Mutating a minibinder against a Brevundimonas BLUF domain protein

The target is a BLUF domain-containing protein from Brevundimonas.

Target sequence: MLYRLIFVSDAVGPTGTTTLSIAQILGVSERNNRRDDLCSAVLFHGGKILQAVEGARADIDRLMRRLSTDPRHCSLRILSDDPIDSRRIKSPMALCAVPAREVSRRLGQRDLTQLSAEEARTLLGACPQSWRVAA

Starting binder: MLNEAQHRARFRRQHPKVFRLMEKKGKDDREIEALYRLYVLMEENQAAALEHFRENRRTFDEIFRLAAAA

Here is the predicted structure of the unmutated complex.
């Protein structure tokens, strides 16, 4: 049985959203997801990271246990954890093509932590290497 | 209208630690250019930014090594 976990977290590091921190996250996340048979769609915005991760229950549970013991636990927000029939994300990591100004327009005054699960799913569906939401 | 030099000056101002590190190590322009392109692409198209990261992974690994040594 496959599942999809959608969550928001902080961009890691003392400098927050610096280009170096983003590059480090890309390298670590792709490697770990490939190792753990996880596929992911990711969006960076406003110092936060929105992700959907797809995989088997055991691999998702293992990820959630790692996140729950993270010293930055309070910055992690799980938006949904639902069964799925098949993987829609086709790579260990896919990022969104949506420009930052369009993400800001959709958020208005909010940041990524204030999205509903449905809003997050719609936004991540715009990633070109993941599922797409029909217009 | 911002030209290329103005965009690069802004990038340098926003990343002073990176530039100080590269100067200290007798920098190769390859590392700075890879980070600058990532900086630009993350605002315009994160999917393209990821492709750029993957295509230049060896350069980014060197950047990570330099940053860890600082």
């Amino acid at each position: 049985m496959l599942y999809r976990l959608i969550f928001v977290s902080d961009a890691v590091g003392p400098t927050g959203t610096t280009t170096l921190s983003i590059a480090q996250i890309l390298g670590v996340s792709e490697r770990n997801n490939r190792r753990d048979d996880l596929c992911s769609a990711v969006l960076f915005h406003g110092g936060k990271i929105l992700q959907a991760v797809e995989g088997a229950r055991a691999d998702i549970d293992r990820l959630m246990r790692r996140l729950s013991t993270d010293p930055r636990h309070c910055s992690l927000r799980i938006l949904s954890d639902d069964p799925i029939d098949s993987r829609r994300i086709k790579s260990p990591m896919a990022l969104c093509a949506v420009p930052a100004r369009e993400v800001s327009r959709r958020l208005g005054q909010r940041d990524l932590t204030q999205l509903s699960a449905e809003e997050a799913r719609t936004l991540l569906g715009a990633c070109p290497q993941s599922w797409r939401v029909a217009a | 209208m911002l030209n290329e030099a103005q965009h690069r000056a802004r990038f340098r101002r926003q990343h002073p630690k990176v530039f100080r590190l590269m100067e200290k190590k007798g920098k190769d322009d390859r590392e700075i250019e890879a980070l600058y392109r990532l900086y630009v692409l993350m605002e315009e198209n994160q999917a393209a930014a990821l492709e750029h990261f993957r295509e230049n992974r060896r350069t980014f690994d060197e950047i990570f090594r330099l940053a860890a040594a600082a």

Every structure here, and every gain, loss or tie in binding, is a computational estimate rather than a measurement.

For the binder carrying E44D+F53Y, association with the target is predicted to be strongly disfavored relative to the starting design. Binder Phe53, in helix 4, lies against Ala23, Leu26 and Gly27 of a target helix, while binder Glu44 only grazes target Ala97 and Pro99. The variant cannot be placed reliably on the target. A tyrosine hydroxyl may be hard to accommodate on that nonpolar patch, though the two mutations cannot be separated. The starting design remains the template, meaning the best design so far, on which the next variant is built.

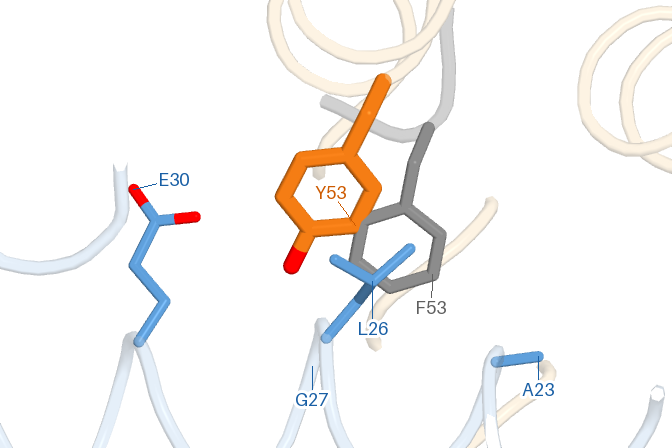
F53Y near target Ala23, Leu26, Gly27 and Glu30, with the old side chain in gray, the new one in orange and target residues in blue. Throughout, dashed lines are the polar contacts of just the one model drawn; the discussion ignores those that don't recur across predictions.

In the presence of F19L+E31M, modelled binding appears enhanced. Neither binder position, in helices 2 and 3 respectively, makes steady contact with the target before or after. The difference shows up at binder Gln14, which now rests on target Thr18 and hydrogen bonds to target Thr19, including its backbone. The mutations may adjust how the binder's helices sit together, but direct contacts do not explain the gain. Both are carried forward into the template.

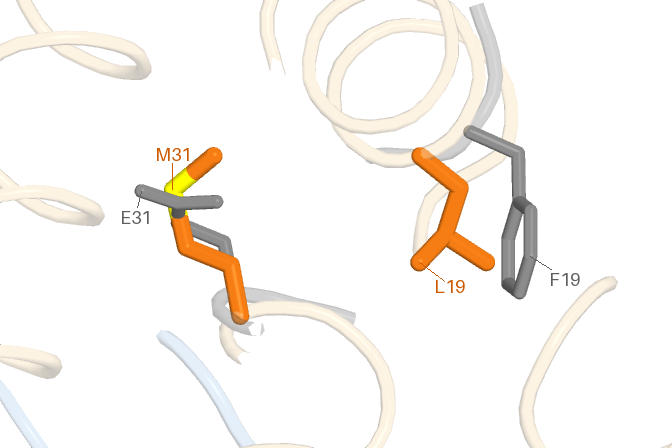
F19L+E31M on the binder, with no target residue near enough to be drawn.

Assuming the binder acquires L38M+Y39K, the complex is predicted to be about as stable as before. In binder helix 3, Met38 covers target Thr19 and Ala23 as leucine does, and Lys39 takes over the tyrosine's contact with Thr19. Methionine and the hydrocarbon stem of lysine plausibly supply similar nonpolar surface. Binder Phe11 gains contact with target Leu20, while binder Gln14 loses its hydrogen bonds and binder His15 comes off target Thr18. The template is unchanged.

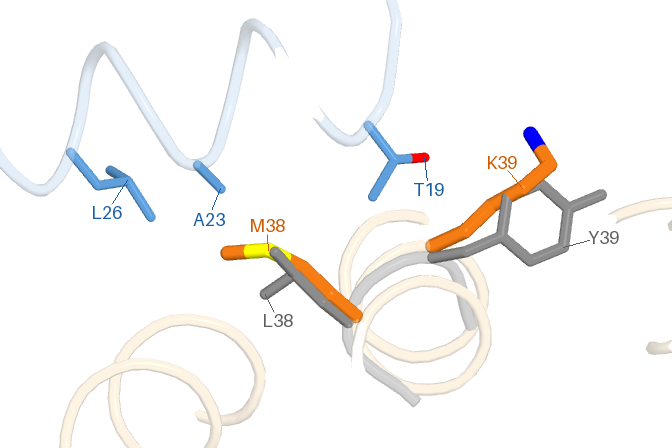
L38M+Y39K with target Thr19, Ala23 and Leu26.

With L38E+E43R, binding is expected to decrease sharply relative to the template, and no dependable bound structure emerges. Binder Leu38 normally covers target Thr19 and Ala23, where a glutamate would probably shed water without finding a countercharge. Binder Glu43 bonds to target Ala100 backbone to backbone, which arginine could in principle also do. That makes L38E the likelier culprit, and neither mutation is kept.

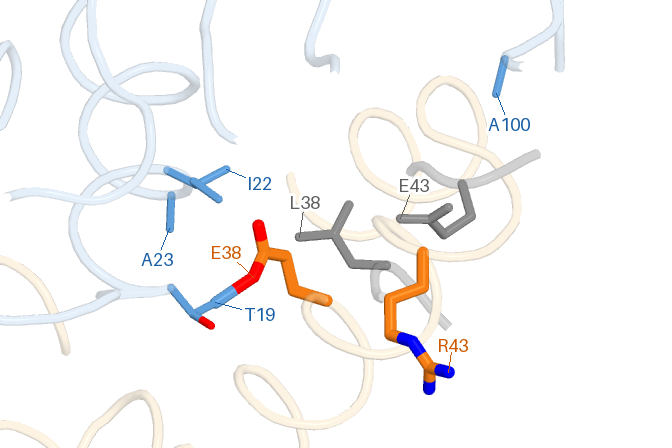
L38E+E43R with target Thr19, Ile22, Ala23 and Ala100.

The binder is next altered by E44L+Q46Y, and its predicted grip on the target is greatly loosened. Binder Gln46, in helix 4, lies against target Phe44 and Leu95, hydrogen bonds to the Phe44 backbone, and pairs its own backbone with that of target Cys96. Tyrosine keeps the Phe44 interactions and touches target Leu43, Cys96 and Ala100, but gives up Leu95 and the backbone pairing, suggesting that the ring fits only by shifting the binder. Binder Leu44 finds no steady partner, and binder Gln14 loses its hydrogen bonds. New links from binder Arg57 to target Gly27 and Glu30 do not make up the difference, so the template stands.

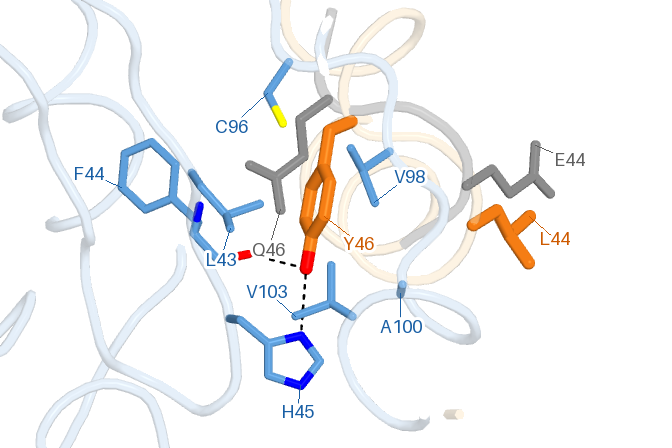
E44L+Q46Y among target residues including Leu43, Phe44, Cys96 and Ala100.

For the binder carrying Q14Y+Q46M, computed association is heavily disfavored, with no trustworthy placement on the target. Both glutamines make hydrogen bonds in the template, binder Gln14 to target Thr19 and binder Gln46 to the backbone of target Phe44. Methionine is close to glutamine in size but lacks its amide, so position 46 may need polarity as well as fit. Q14Y could also contribute, and both are dropped.

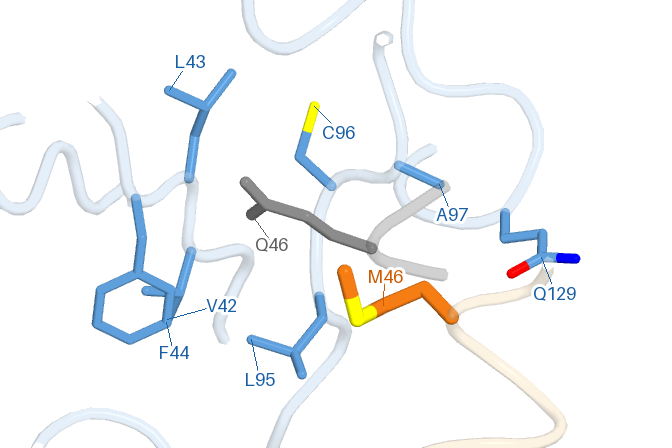
Q46M among target residues including Phe44, Leu95, Cys96 and Ala97.

In the presence of N45S+F60M, predicted binding appears greatly diminished. Binder Asn45, in the loop between helices 3 and 4, rests on target Ala97, and binder Phe60, in helix 4, meets target Ala23. Serine may change the turn, and methionine trades a rigid, flat face for a flexible chain. Without a reliable model of the complex these remain guesses, and the template stays.

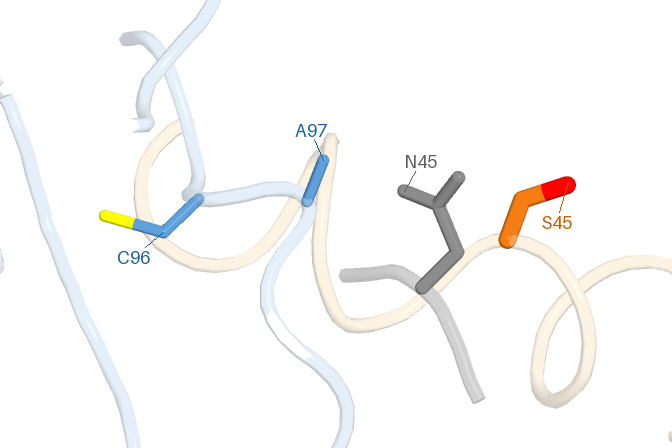
N45S overlaid on the template's pose, with target Cys96 and Ala97.

If the binder acquires E43D+F53E, the complex is expected to be far less stable, and its geometry becomes uncertain. Aspartate keeps the charge at binder position 43, whose bond to target Ala100 uses only backbone. F53E is more drastic, replacing the ring that covers target Ala23, Leu26 and Gly27 with a carboxylate. Burying that charge is the more plausible cause. Neither mutation is retained.

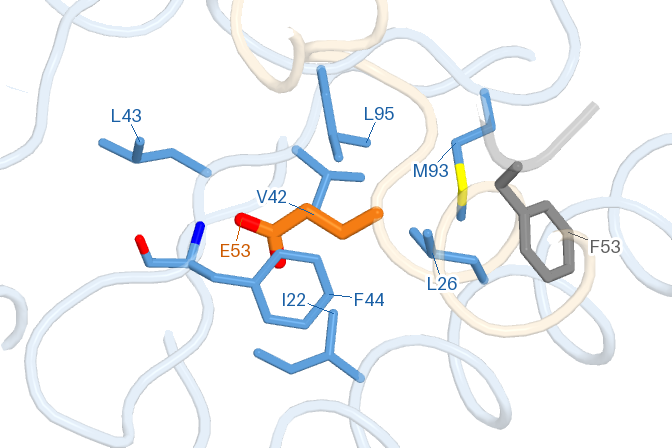
F53E overlaid on the template's pose, with target residues including Ile22, Leu26, Phe44 and Leu95.

Once A47V+F53T is introduced, binding is expected to fall far below that of the template, again without a well-defined complex. Binder Ala47 pairs its backbone with target Cys96 and tucks against target Ala97 and Pro128, so a branched valine may crowd this close approach. Threonine at binder position 53 is probably too short to cover what phenylalanine does. Both new residues are also relatively poor helix formers, and both fall in helix 4. The pair is set aside.

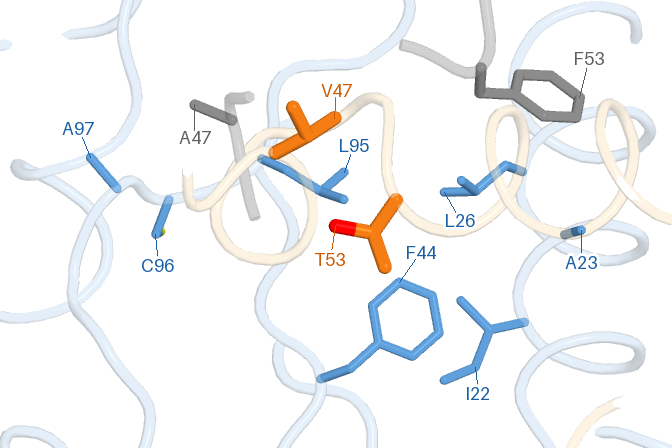
A47V+F53T overlaid on the template's pose, with target residues including Ala23, Leu26, Cys96 and Ala97.

Altering the binder by Q14D+L35M loosens its predicted grip, though less drastically. Binder Met35 keeps the leucine's contact with target Thr19 and also reaches target Leu20. Binder Asp14, shorter than glutamine and charged, has no steady hold on target Thr18 or Thr19. Next to it, binder His15 swaps a hydrogen bond to the target's Leu20 backbone for one to Thr19. The losses around position 14 may outweigh the methionine's extra reach, and the template is retained.

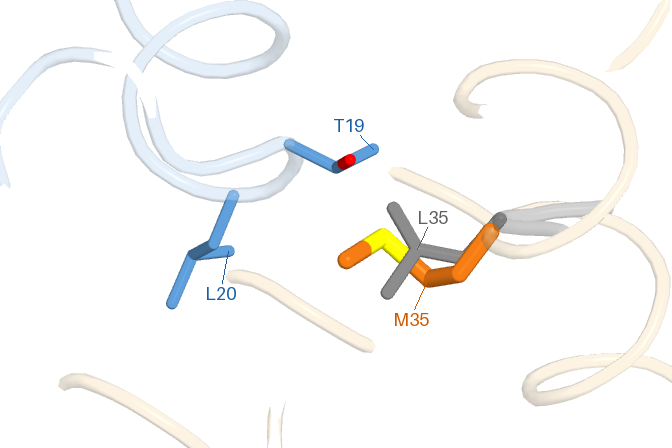
L35M with target Thr19 and Leu20.

For the binder carrying M42V+F53E, association is predicted to be much less favorable than for the template, and no convincing bound arrangement is found. Binder Met42 extends from helix 3 to target Ile22 and Phe44, a hydrophobic patch that valine may be too short to reach. F53E again puts a charge where a nonpolar ring sits. Since it also appears in an earlier large loss, this says little about valine alone. Neither is kept.

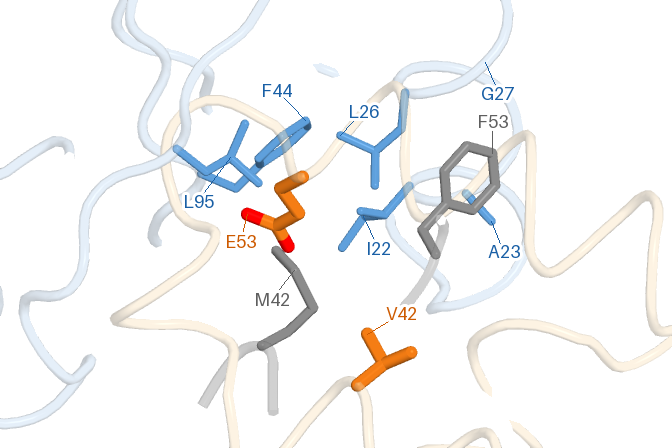
M42V+F53E overlaid on the template's pose, with target residues including Ile22, Ala23, Leu26 and Phe44.

In the presence of L38Y+F60L, modelled binding appears severely diminished. Binder Leu38 and Phe60 both meet target Ala23 in the template. Tyr38 still touches it but loses target Thr19, while the smaller Leu60 has no lasting target contact. Binder Gln14 also lets go of target Thr18 and Thr19. Extra bulk on one side and less reach on the other seem to spoil the fit around the target helix, and the template is unchanged.

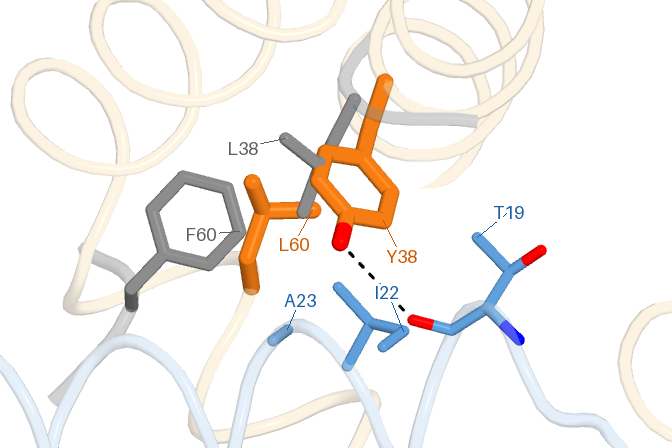
L38Y+F60L with target Thr19, Ile22 and Ala23.

Assuming the binder acquires L35V+M42F, the complex is predicted to be much less stable. The mutated residues' contacts do not explain this, since binder Val35 still meets target Thr19 and binder Phe42 still meets target Ile22 and Phe44. Farther off, binder Gln14 and His15 lose hydrogen bonds to target Thr19 and Leu20 respectively. A rigid ring replacing flexible methionine might displace the binder, or valine might unsettle helix 3. Both are discarded.

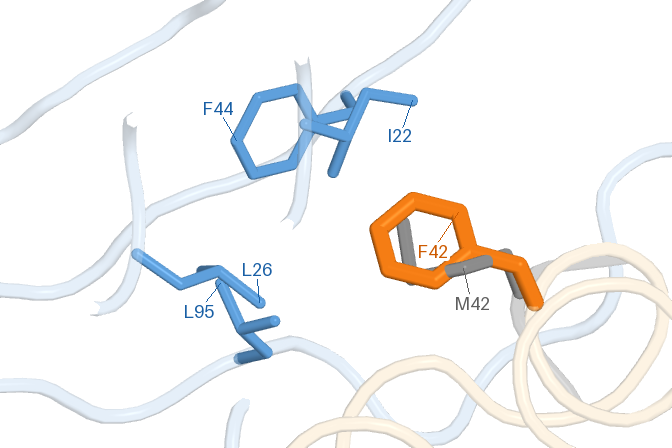
M42F with target Ile22, Leu26, Phe44 and Leu95.

With H7F+Y39H, binding is expected to increase relative to the template. Binder His7, in helix 1, has no steady target contact, whereas Phe7 settles against target Thr19. Binder His39 only brushes that threonine, which Tyr39 covers more fully. Binder His15 stops leaning on Thr19 and gains a hydrogen bond to target Thr18, while binder Gln14 loses its bonds to Thr19. The nonpolar ring may be a good cover for the threonine's methyl group, but neither mutation is tested alone. Both join F19L+E31M in the template.

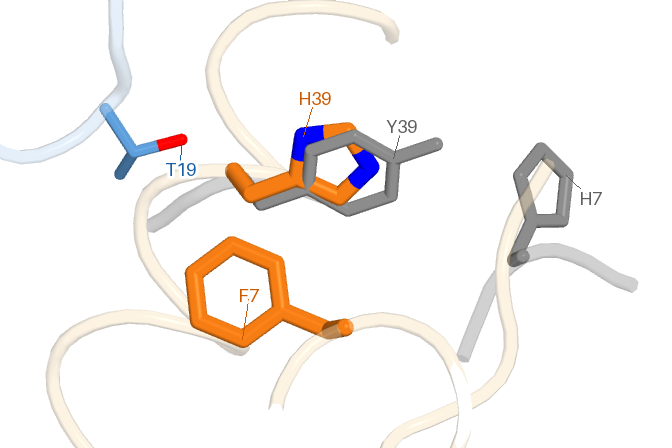
H7F+Y39H with target Thr19.

The binder is then altered by F7L+L50N, and its computed grip becomes far looser. Binder Leu7 hardly reaches target Thr19. In helix 4, binder Leu50 spans target Met93, Ala94 and Leu95, but the polar Asn50 keeps only Leu95. Binder Leu35 picks up Thr19, yet binder His15 loses target Thr18, and binder Glu43 loses its backbone bond to target Ala100. Reduced nonpolar coverage at both sites is a reasonable explanation, and the template keeps Phe7 and Leu50.

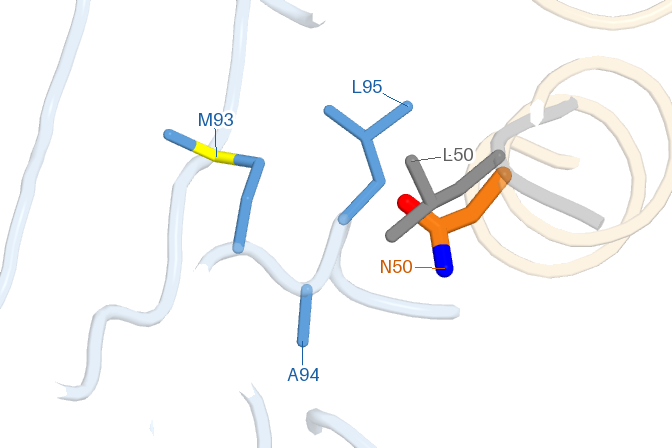
L50N with target Met93, Ala94 and Leu95.

For the binder carrying E43K+R54M, predicted association is on par with the template. Binder Arg54 forms a salt bridge with target Glu30 and a hydrogen bond to the target's Met93 backbone, whereas Met54 simply rests against Glu30. Binder Lys43 only grazes target Ala100, and the hydrogen bonds from binder His15 to target Thr18 and binder Gln46 to target Cys96 also go. These polar links may be worth little net energy because water competes for them, and the template also has Arg57 to pair with Glu30. The variant is not adopted.

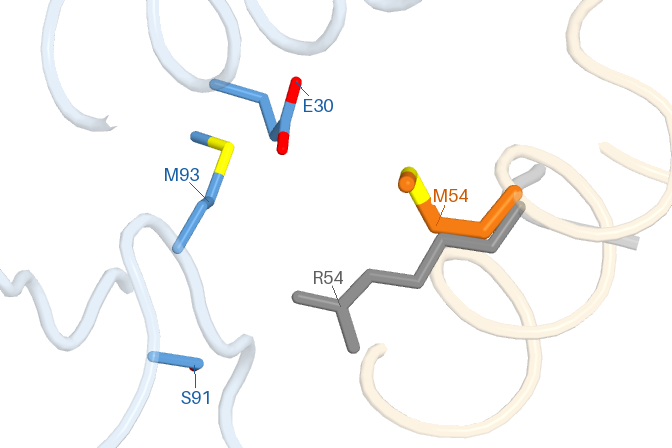
R54M with target Glu30, Ser91 and Met93.

In the presence of M42Q+N45H, computed binding appears sharply diminished. Binder Gln42 keeps target Ile22 but loses target Phe44, plausibly because an amide suits that hydrophobic patch less well than methionine's thioether. Binder His45 loses the asparagine's contact with target Ala97. The neighboring backbone bonds disappear too, from binder Glu43 to target Ala100 and from binder Gln46 and Ala47 to target Cys96, suggesting that the whole turn is unseated. Neither mutation is kept.

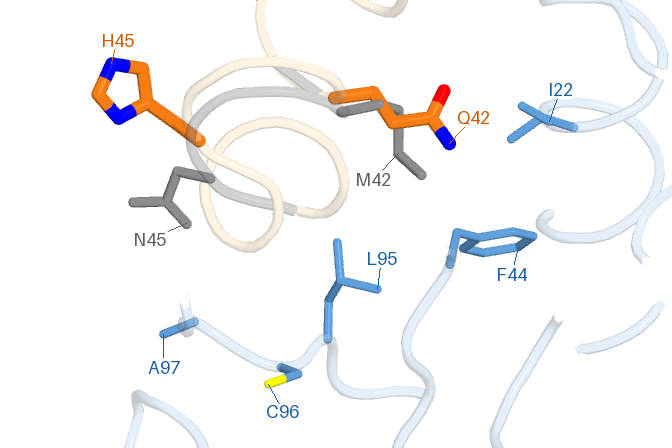
M42Q+N45H with target Ile22, Phe44, Leu95, Cys96 and Ala97.

The best design overall carries H7F+F19L+E31M+Y39H. It is predicted to bind far better than the starting binder, with a confidently modelled interface.

Final binder: MLNEAQFRARFRRQHPKVLRLMEKKGKDDRMIEALYRLHVLMEENQAAALEHFRENRRTFDEIFRLAAAA

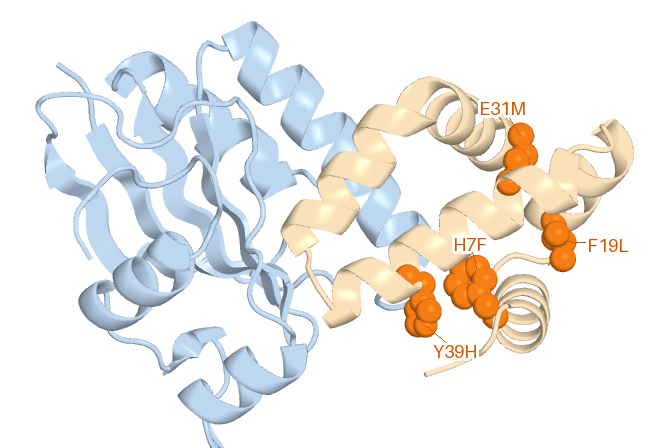
The whole final complex, with the target in pale blue, the binder in pale orange and the side chains that differ from the start as orange spheres.

Against this target, the predictions favor a closely fitted nonpolar cover over the target helix from Thr19 to Gly27. Binder Phe7, Phe11, Leu38, Phe53, Phe60 and Phe64 provide it, with binder Gln14 and His15 meeting target Thr18 at the edge. They also favor a flexible hydrophobic residue like Met42 reaching target Ile22 and Phe44, and an aliphatic one like Leu50 over target Met93 to Leu95. The binder's Asn45, Gln46 and Ala47 appear best left intact, offering an amide toward target Phe44 and a small side chain where the backbone pairs with target Cys96.

The predictions leave some room at binder positions 39, 43 and 54, and for methionine at 38, and they show that residues away from the interface can matter. They disfavor charge or extra bulk at 38, polar replacements at 42, 50 and 53, a branched or aromatic residue at 42, and loss of the ring at 60. Because every mutation is made alongside another, each of these single-position preferences is an inference.